Mutations in a minibinder against Dicer-like protein 2

The target was the Dicer dsRNA-binding fold domain of Dicer-like protein 2 from Coccidioides immitis.

Target sequence: ARNHLSHFCGTLSAEFIATDPEFVLEGDDTTGFSAKVILPSFLDPKLREFRGILLWKTEKMAKRDASFQAYVALYEAGLVNDYLMPAHHHIDDE

Starting binder sequence: PSPAERRARRAQRRFLQGMLAGVEQYLRDLRAARRNTSSRRNRREIQRWIRKAQNFKALVQRYLRKLD

In silico complex, binder last:
Amino acid sequence: ARNHLSHFCGTLSAEFIATDPEFVLEGDDTTGFSAKVILPSFLDPKLREFRGILLWKTEKMAKRDASFQAYVALYEAGLVNDYLMPAHHHIDDE
Amino acid sequence: PSPAERRARRAQRRFLQGMLAGVEQYLRDLRAARRNTSSRRNRREIQRWIRKAQNFKALVQRYLRKLD
Repeated sequence: ARNHLSHFCGTLSAEFIATDPEFVLEGDDTTGFSAKVILPSFLDPKLREFRGILLWKTEKMAKRDASFQAYVALYEAGLVNDYLMPAHHHIDDE
Repeated sequence: PSPAERRARRAQRRFLQGMLAGVEQYLRDLRAARRNTSSRRNRREIQRWIRKAQNFKALVQRYLRKLD
């Protein structure tokens, strides 16, 4: 999910600002890791920040958790097409 | 189909295969977490996300079948 989220964001930003999602990590290997993913600022504010739902033993697992939350939210918001890639819709779909 | 269309379809298949692998790993992570959680409320929360991830996996598989 993380690699696909980076690809998704890069595709959306291709014209002027190409940015990867930013991850904010909290915790350590004793207490467990959690992550928040921050998507590019051109997205709706409701779709910019997503937090994982659990604490994990590794940073990679925490990032995967947060990335899945983000991708599902983007899917539910209609920003991905039938092949789960960024939607490129014109208002005059003919 | 044209060569450009075949290239696009192969890229889409590769993207969806990667997504499938990612959601399968996330399901493994969630199931392991559920096994290690005793709280009834927390286990139910994890199970809700397992269901959402399973549904998403099925969606990815359906789209892969459309690509042959």

Every structure and binding effect described here was computed, and none was measured.

The first candidate was M19F/K66M. Met19, on the binder's first helix, lay against target Tyr71 and Leu84, while Lys66, on the second helix, had no steady partner. Predicted binding was stronger, and this became the running best. Phe19 kept both contacts, and Met66 grazed target Tyr83. An aromatic ring may have filled that hydrophobic patch better, although neither mutation was tested alone.

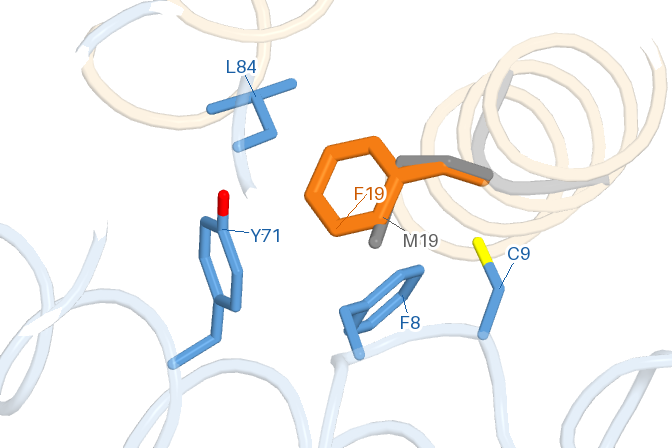
M19F is shown with target Phe8, Cys9, Tyr71 and Leu84, the old binder overlaid on the new pose (old side chain gray, new orange, target blue). Here and below, any dashes link polar atoms that lie close in one sampled model; the discussion ignores those that don't recur across predictions.

Next came W49N/M66F. On the second helix, Trp49 covered target Ile53, Phe68, Gln69 and Val72, and Met66 just reached target Tyr83. The ranking hardly moved, so the running best stood. Asn49 retained target Ile53 and hydrogen-bonded to Gln69, while Phe66 made no lasting contact. New packing by binder Asn42, Glu45 and Lys52 may have offset the missing ring.

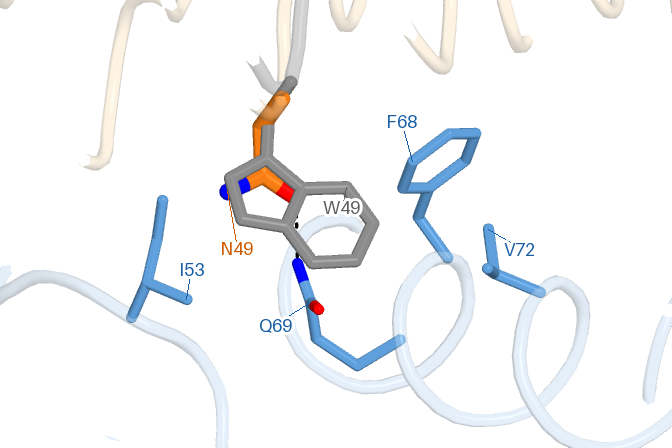
W49N is shown with target Ile53, Phe68, Gln69 and Val72.

In N36R/V60A, first-helix Asn36 had no regular contact, and second-helix Val60 rested on target Leu84. The candidate came out ahead in the prediction, and both mutations were carried forward. Arg36 found no partner either, and Ala60 only brushed target Leu84, so the contacts did not explain the gain.

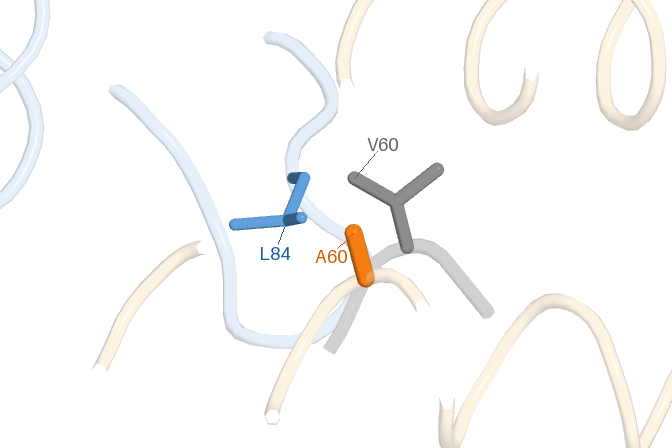
V60A appears beside target Leu84.

R40S/N55Q changed two second-helix residues, neither in steady contact with the target. Predicted binding stayed about the same, and the pair was set aside. Ser40 remained free and Gln55 skimmed target Tyr75. Both positions were probably too peripheral to matter much, even though the first helix picked up some packing.

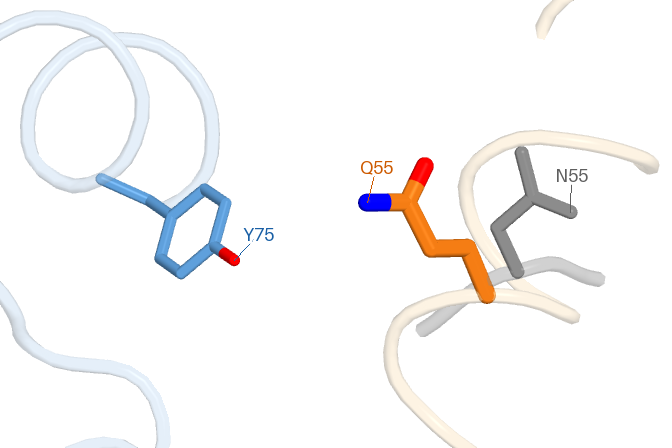
N55Q appears beside target Tyr75.

W49T/L59V replaced the tryptophan spanning target Ile53, Phe68, Gln69 and Val72, along with second-helix Leu59, which met target Leu84. It ranked slightly lower and was dropped. Val59 kept its partner, but Thr49 reached only target Ile53 and Phe68. Reduced coverage might have cost a little, though the earlier asparagine suggested that position 49 did not strictly need a large ring.

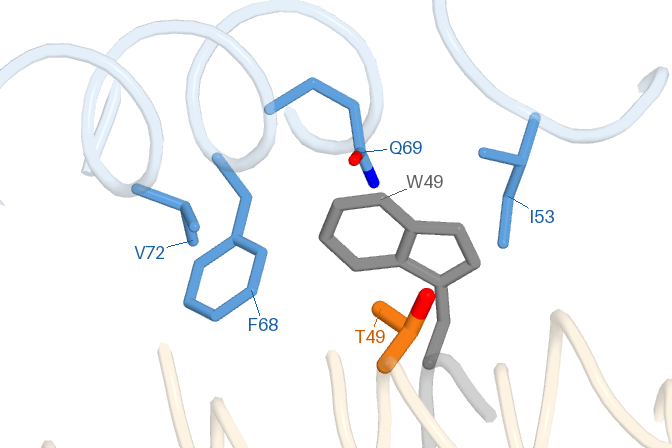
W49T is drawn with target Ile53, Phe68, Gln69 and Val72.

G18E/Y63F followed. First-helix Gly18 had no stable contact, whereas second-helix Tyr63 leaned on target Asp82 and Tyr83 and hydrogen-bonded to the Asp82 backbone. The prediction was essentially level, leaving the running best in place. Glu18 met target His4, and Phe63 held only target Tyr83. The hydroxyl's hydrogen bond seemed dispensable, unless gains elsewhere masked its loss.

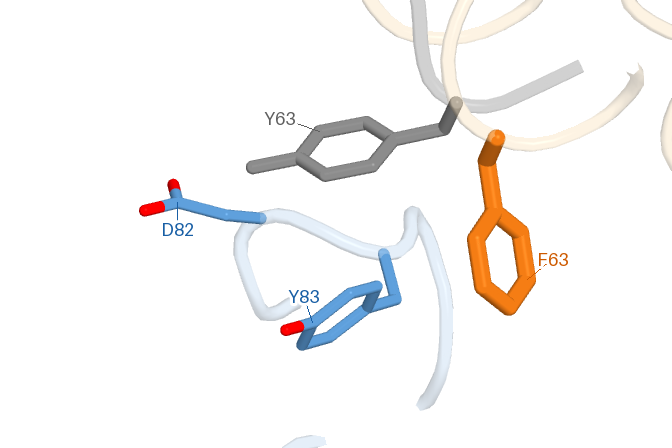
Y63F is shown with target Asp82 and Tyr83.

V23F/L30Y enlarged two first-helix residues: Val23, lightly touching target Phe68, and Leu30, seated against target Trp56. Predicted binding was far weaker, and neither mutation was kept. Phe23 reached target Phe68 and Leu84, while Tyr30 spread over target Ile53, Leu54, Trp56 and Asp65, with hydrogen bonds to Asp65 and Gln69. However, binder Gln25 and Tyr26 lost their packing against target Arg64, and binder Phe15 left target Leu84. The added bulk may have made its contacts at the expense of a better existing fit.

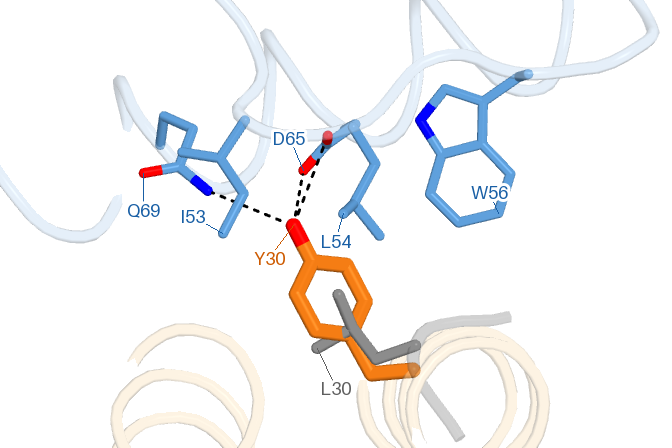
L30Y is drawn among target Ile53, Leu54, Trp56, Asp65 and Gln69.

A11F/L16M lay earlier in the same helix, where Ala11 had no steady partner and Leu16 touched target Leu84. This candidate came out behind in the prediction and was discarded. Phe11 reached target His7 and Met16 stayed on target Leu84, but binder Phe15 lost its hold there. Either the new ring or the more flexible methionine could have unsettled the local packing.

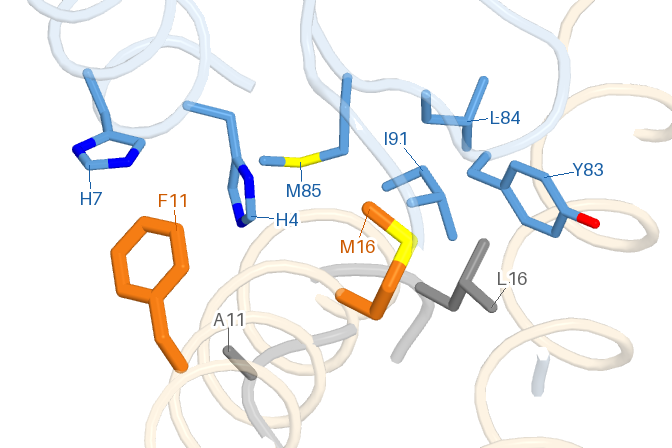
L16M and A11F appear with target His4, His7, Tyr83, Leu84, Met85 and Ile91.

A8L/L30F combined a mutation at first-helix Ala8, clear of the interface, with another at Leu30, against target Trp56. The pair was predicted to impair binding, so the running best remained. Leu8 made no steady contact, and Phe30 covered target Ile53, Leu54, Trp56 and Asp65. Binder Tyr26 lost its hydrogen bond to target Asp65, and binder Phe15 left target Leu84 and Met85. Both rings tried at position 30 thus coincided with a disturbed Tyr26, which suggested crowding, though each came with a second mutation.

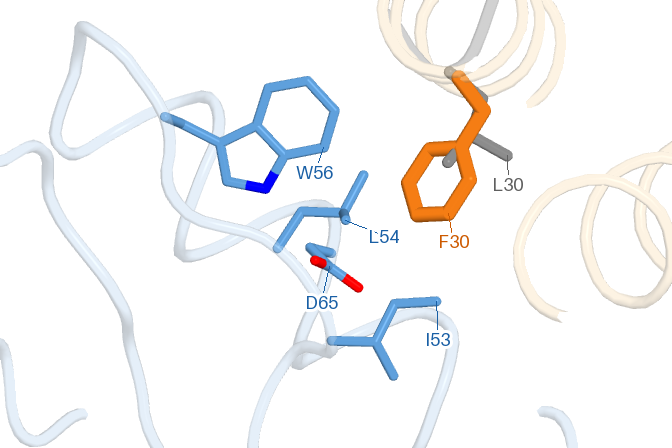
L30F is shown with target Ile53, Leu54, Trp56 and Asp65.

Then came F19M/Y26D. Phe19 sat against target Tyr71 and Leu84. Farther along the first helix, Tyr26 contacted target Arg64, Asp65 and Phe68 and hydrogen-bonded to Asp65 and Gln69. The candidate ranked far lower and was not retained. The binder adopted a different pose, with Met19 on target Arg64 and Phe68, and Asp26 scarcely reaching target Leu54 and Leu55. Since Met19 had been compatible with the starting pose, the likelier cause was Asp26, which lacked the ring and would have brought a negative charge near target Asp65.

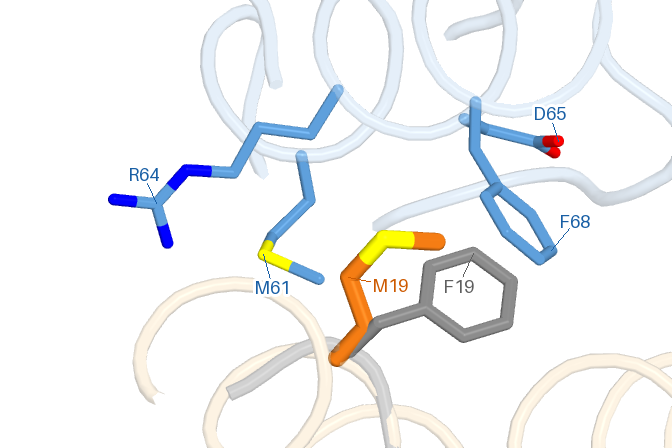
F19M is shown with target Met61, Arg64, Asp65 and Phe68, the old binder overlaid on the new pose.

L16W/Y26L exchanged the leucine on target Leu84 and that same tyrosine, with its packing and its hydrogen bonds to target Asp65 and Gln69. Predicted binding was much weaker, and the running best was unchanged. The binder could not be placed reliably, so no new contacts could be read. Leucine's side chain could not supply the tyrosine's hydrogen bonds, but the bulk of Trp16 might also have contributed.

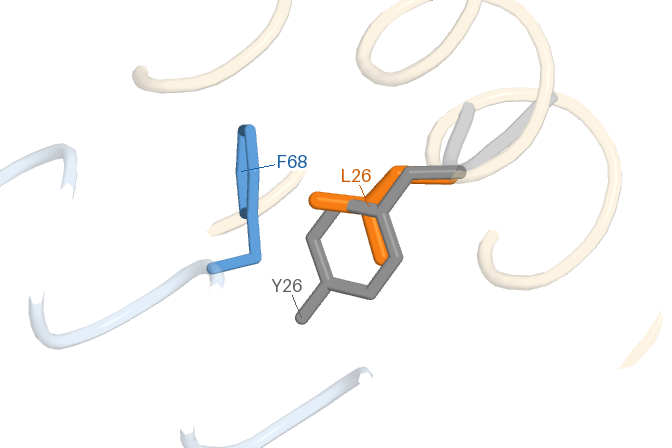
Y26L appears with target Phe68, the old binder overlaid on the new pose.

In F15I/K52M, first-helix Phe15 had rested on target Leu84 and Met85, and second-helix Lys52 had formed a salt bridge with target Glu76. The candidate roughly tied with the running best and was not adopted. Ile15 met target His4 and His7 instead, while Met52 lay on target Phe68 and Val72. Hydrophobic packing may have compensated for the lost charge pair.

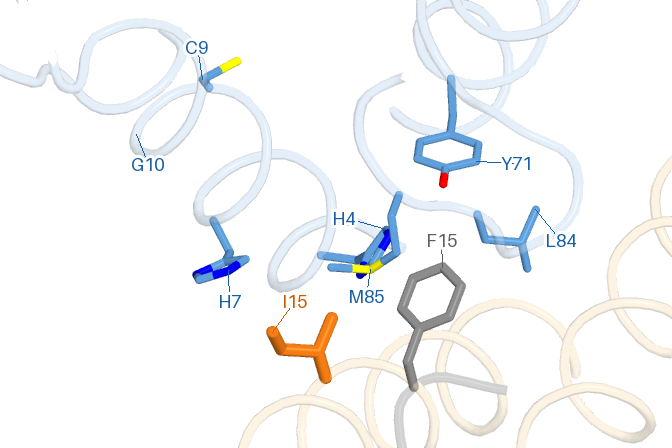
F15I is drawn with target residues including His4, His7, Leu84 and Met85.

N55Q/Y63A revisited Asn55, which lacked a steady partner, and Tyr63, which touched target Asp82 and Tyr83 and bonded to the Asp82 backbone. It was predicted to improve binding and became the running best. Gln55 grazed target Tyr75, and Ala63 retained target Tyr83. Binder Gln12 gained target Met85, and binder Lys52 gained target Phe68 and Val72. Because N55Q had appeared in a neutral candidate, the smaller residue at 63 plausibly helped by letting the helices settle, but it was never isolated.

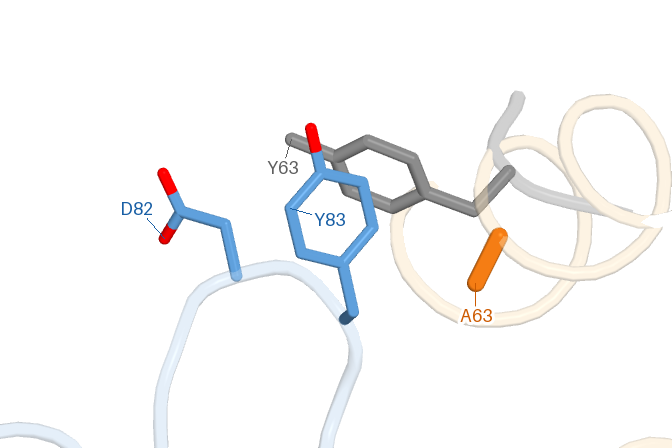
Y63A is shown with target Asp82 and Tyr83.

G22R/K52V altered first-helix Gly22, in glancing contact with target His4 and Arg64, and Lys52, which now lay on target Phe68 and Val72 while pairing with Glu76. Predicted binding changed little, and neither mutation was carried forward. Arg22 reached target Ala14, Glu15 and Phe16, forming a hydrogen bond to the Ala14 backbone and a salt bridge with Glu15. Val52 kept the hydrophobic contacts, so one salt bridge may simply have replaced another.

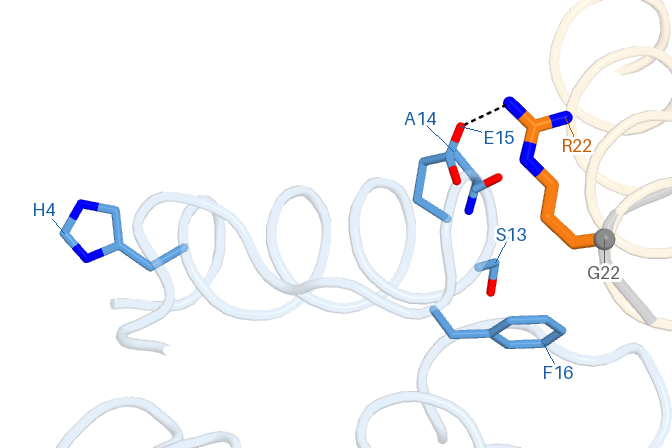
G22R appears with target His4, Ser13, Ala14, Glu15 and Phe16.

The best design overall carried M19F/N36R/N55Q/V60A/Y63A/K66M and ranked far higher than the start, with a confidently predicted interface.

Final binder sequence: PSPAERRARRAQRRFLQGFLAGVEQYLRDLRAARRRTSSRRNRREIQRWIRKAQQFKALAQRALRMLD

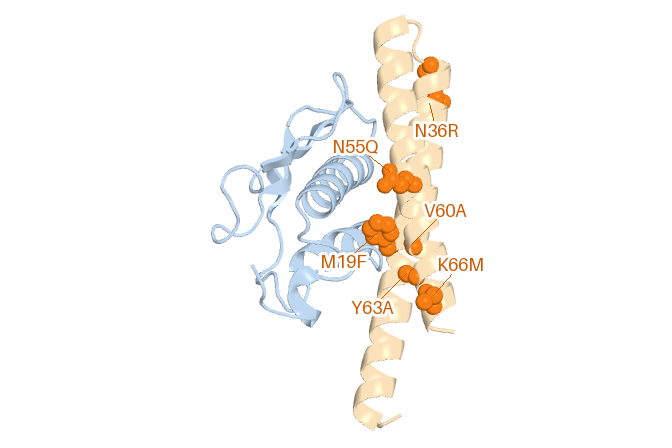
The final complex is shown with the target pale blue, the binder pale orange and the side chains that differ from the start as orange spheres.

So what did this target want? The predictions favored keeping binder Tyr26, whose ring lay by target Arg64 and Phe68 and whose hydroxyl could bond to Asp65 and Gln69. Nearby, the best design kept Asp29 paired with target Arg64 and a moderately sized Leu30 on target Trp56. Hydrophobic binder residues Phe15, Leu16, Phe19, Phe56 and Leu59 surrounded target Leu84, with the rings at 19 and 56 also meeting target Tyr71.

On the second helix, Trp49 and Lys52 covered target Phe68 and Val72 but tolerated some substitution, and the favored candidates had small alanines at 60 and 63. With the caution that mutations always came in pairs, the predictions argued against replacing Tyr26, putting an aromatic ring at 30 or disturbing Leu16. Added contacts were no assurance of stronger predicted binding, particularly when they displaced those around binder Tyr26.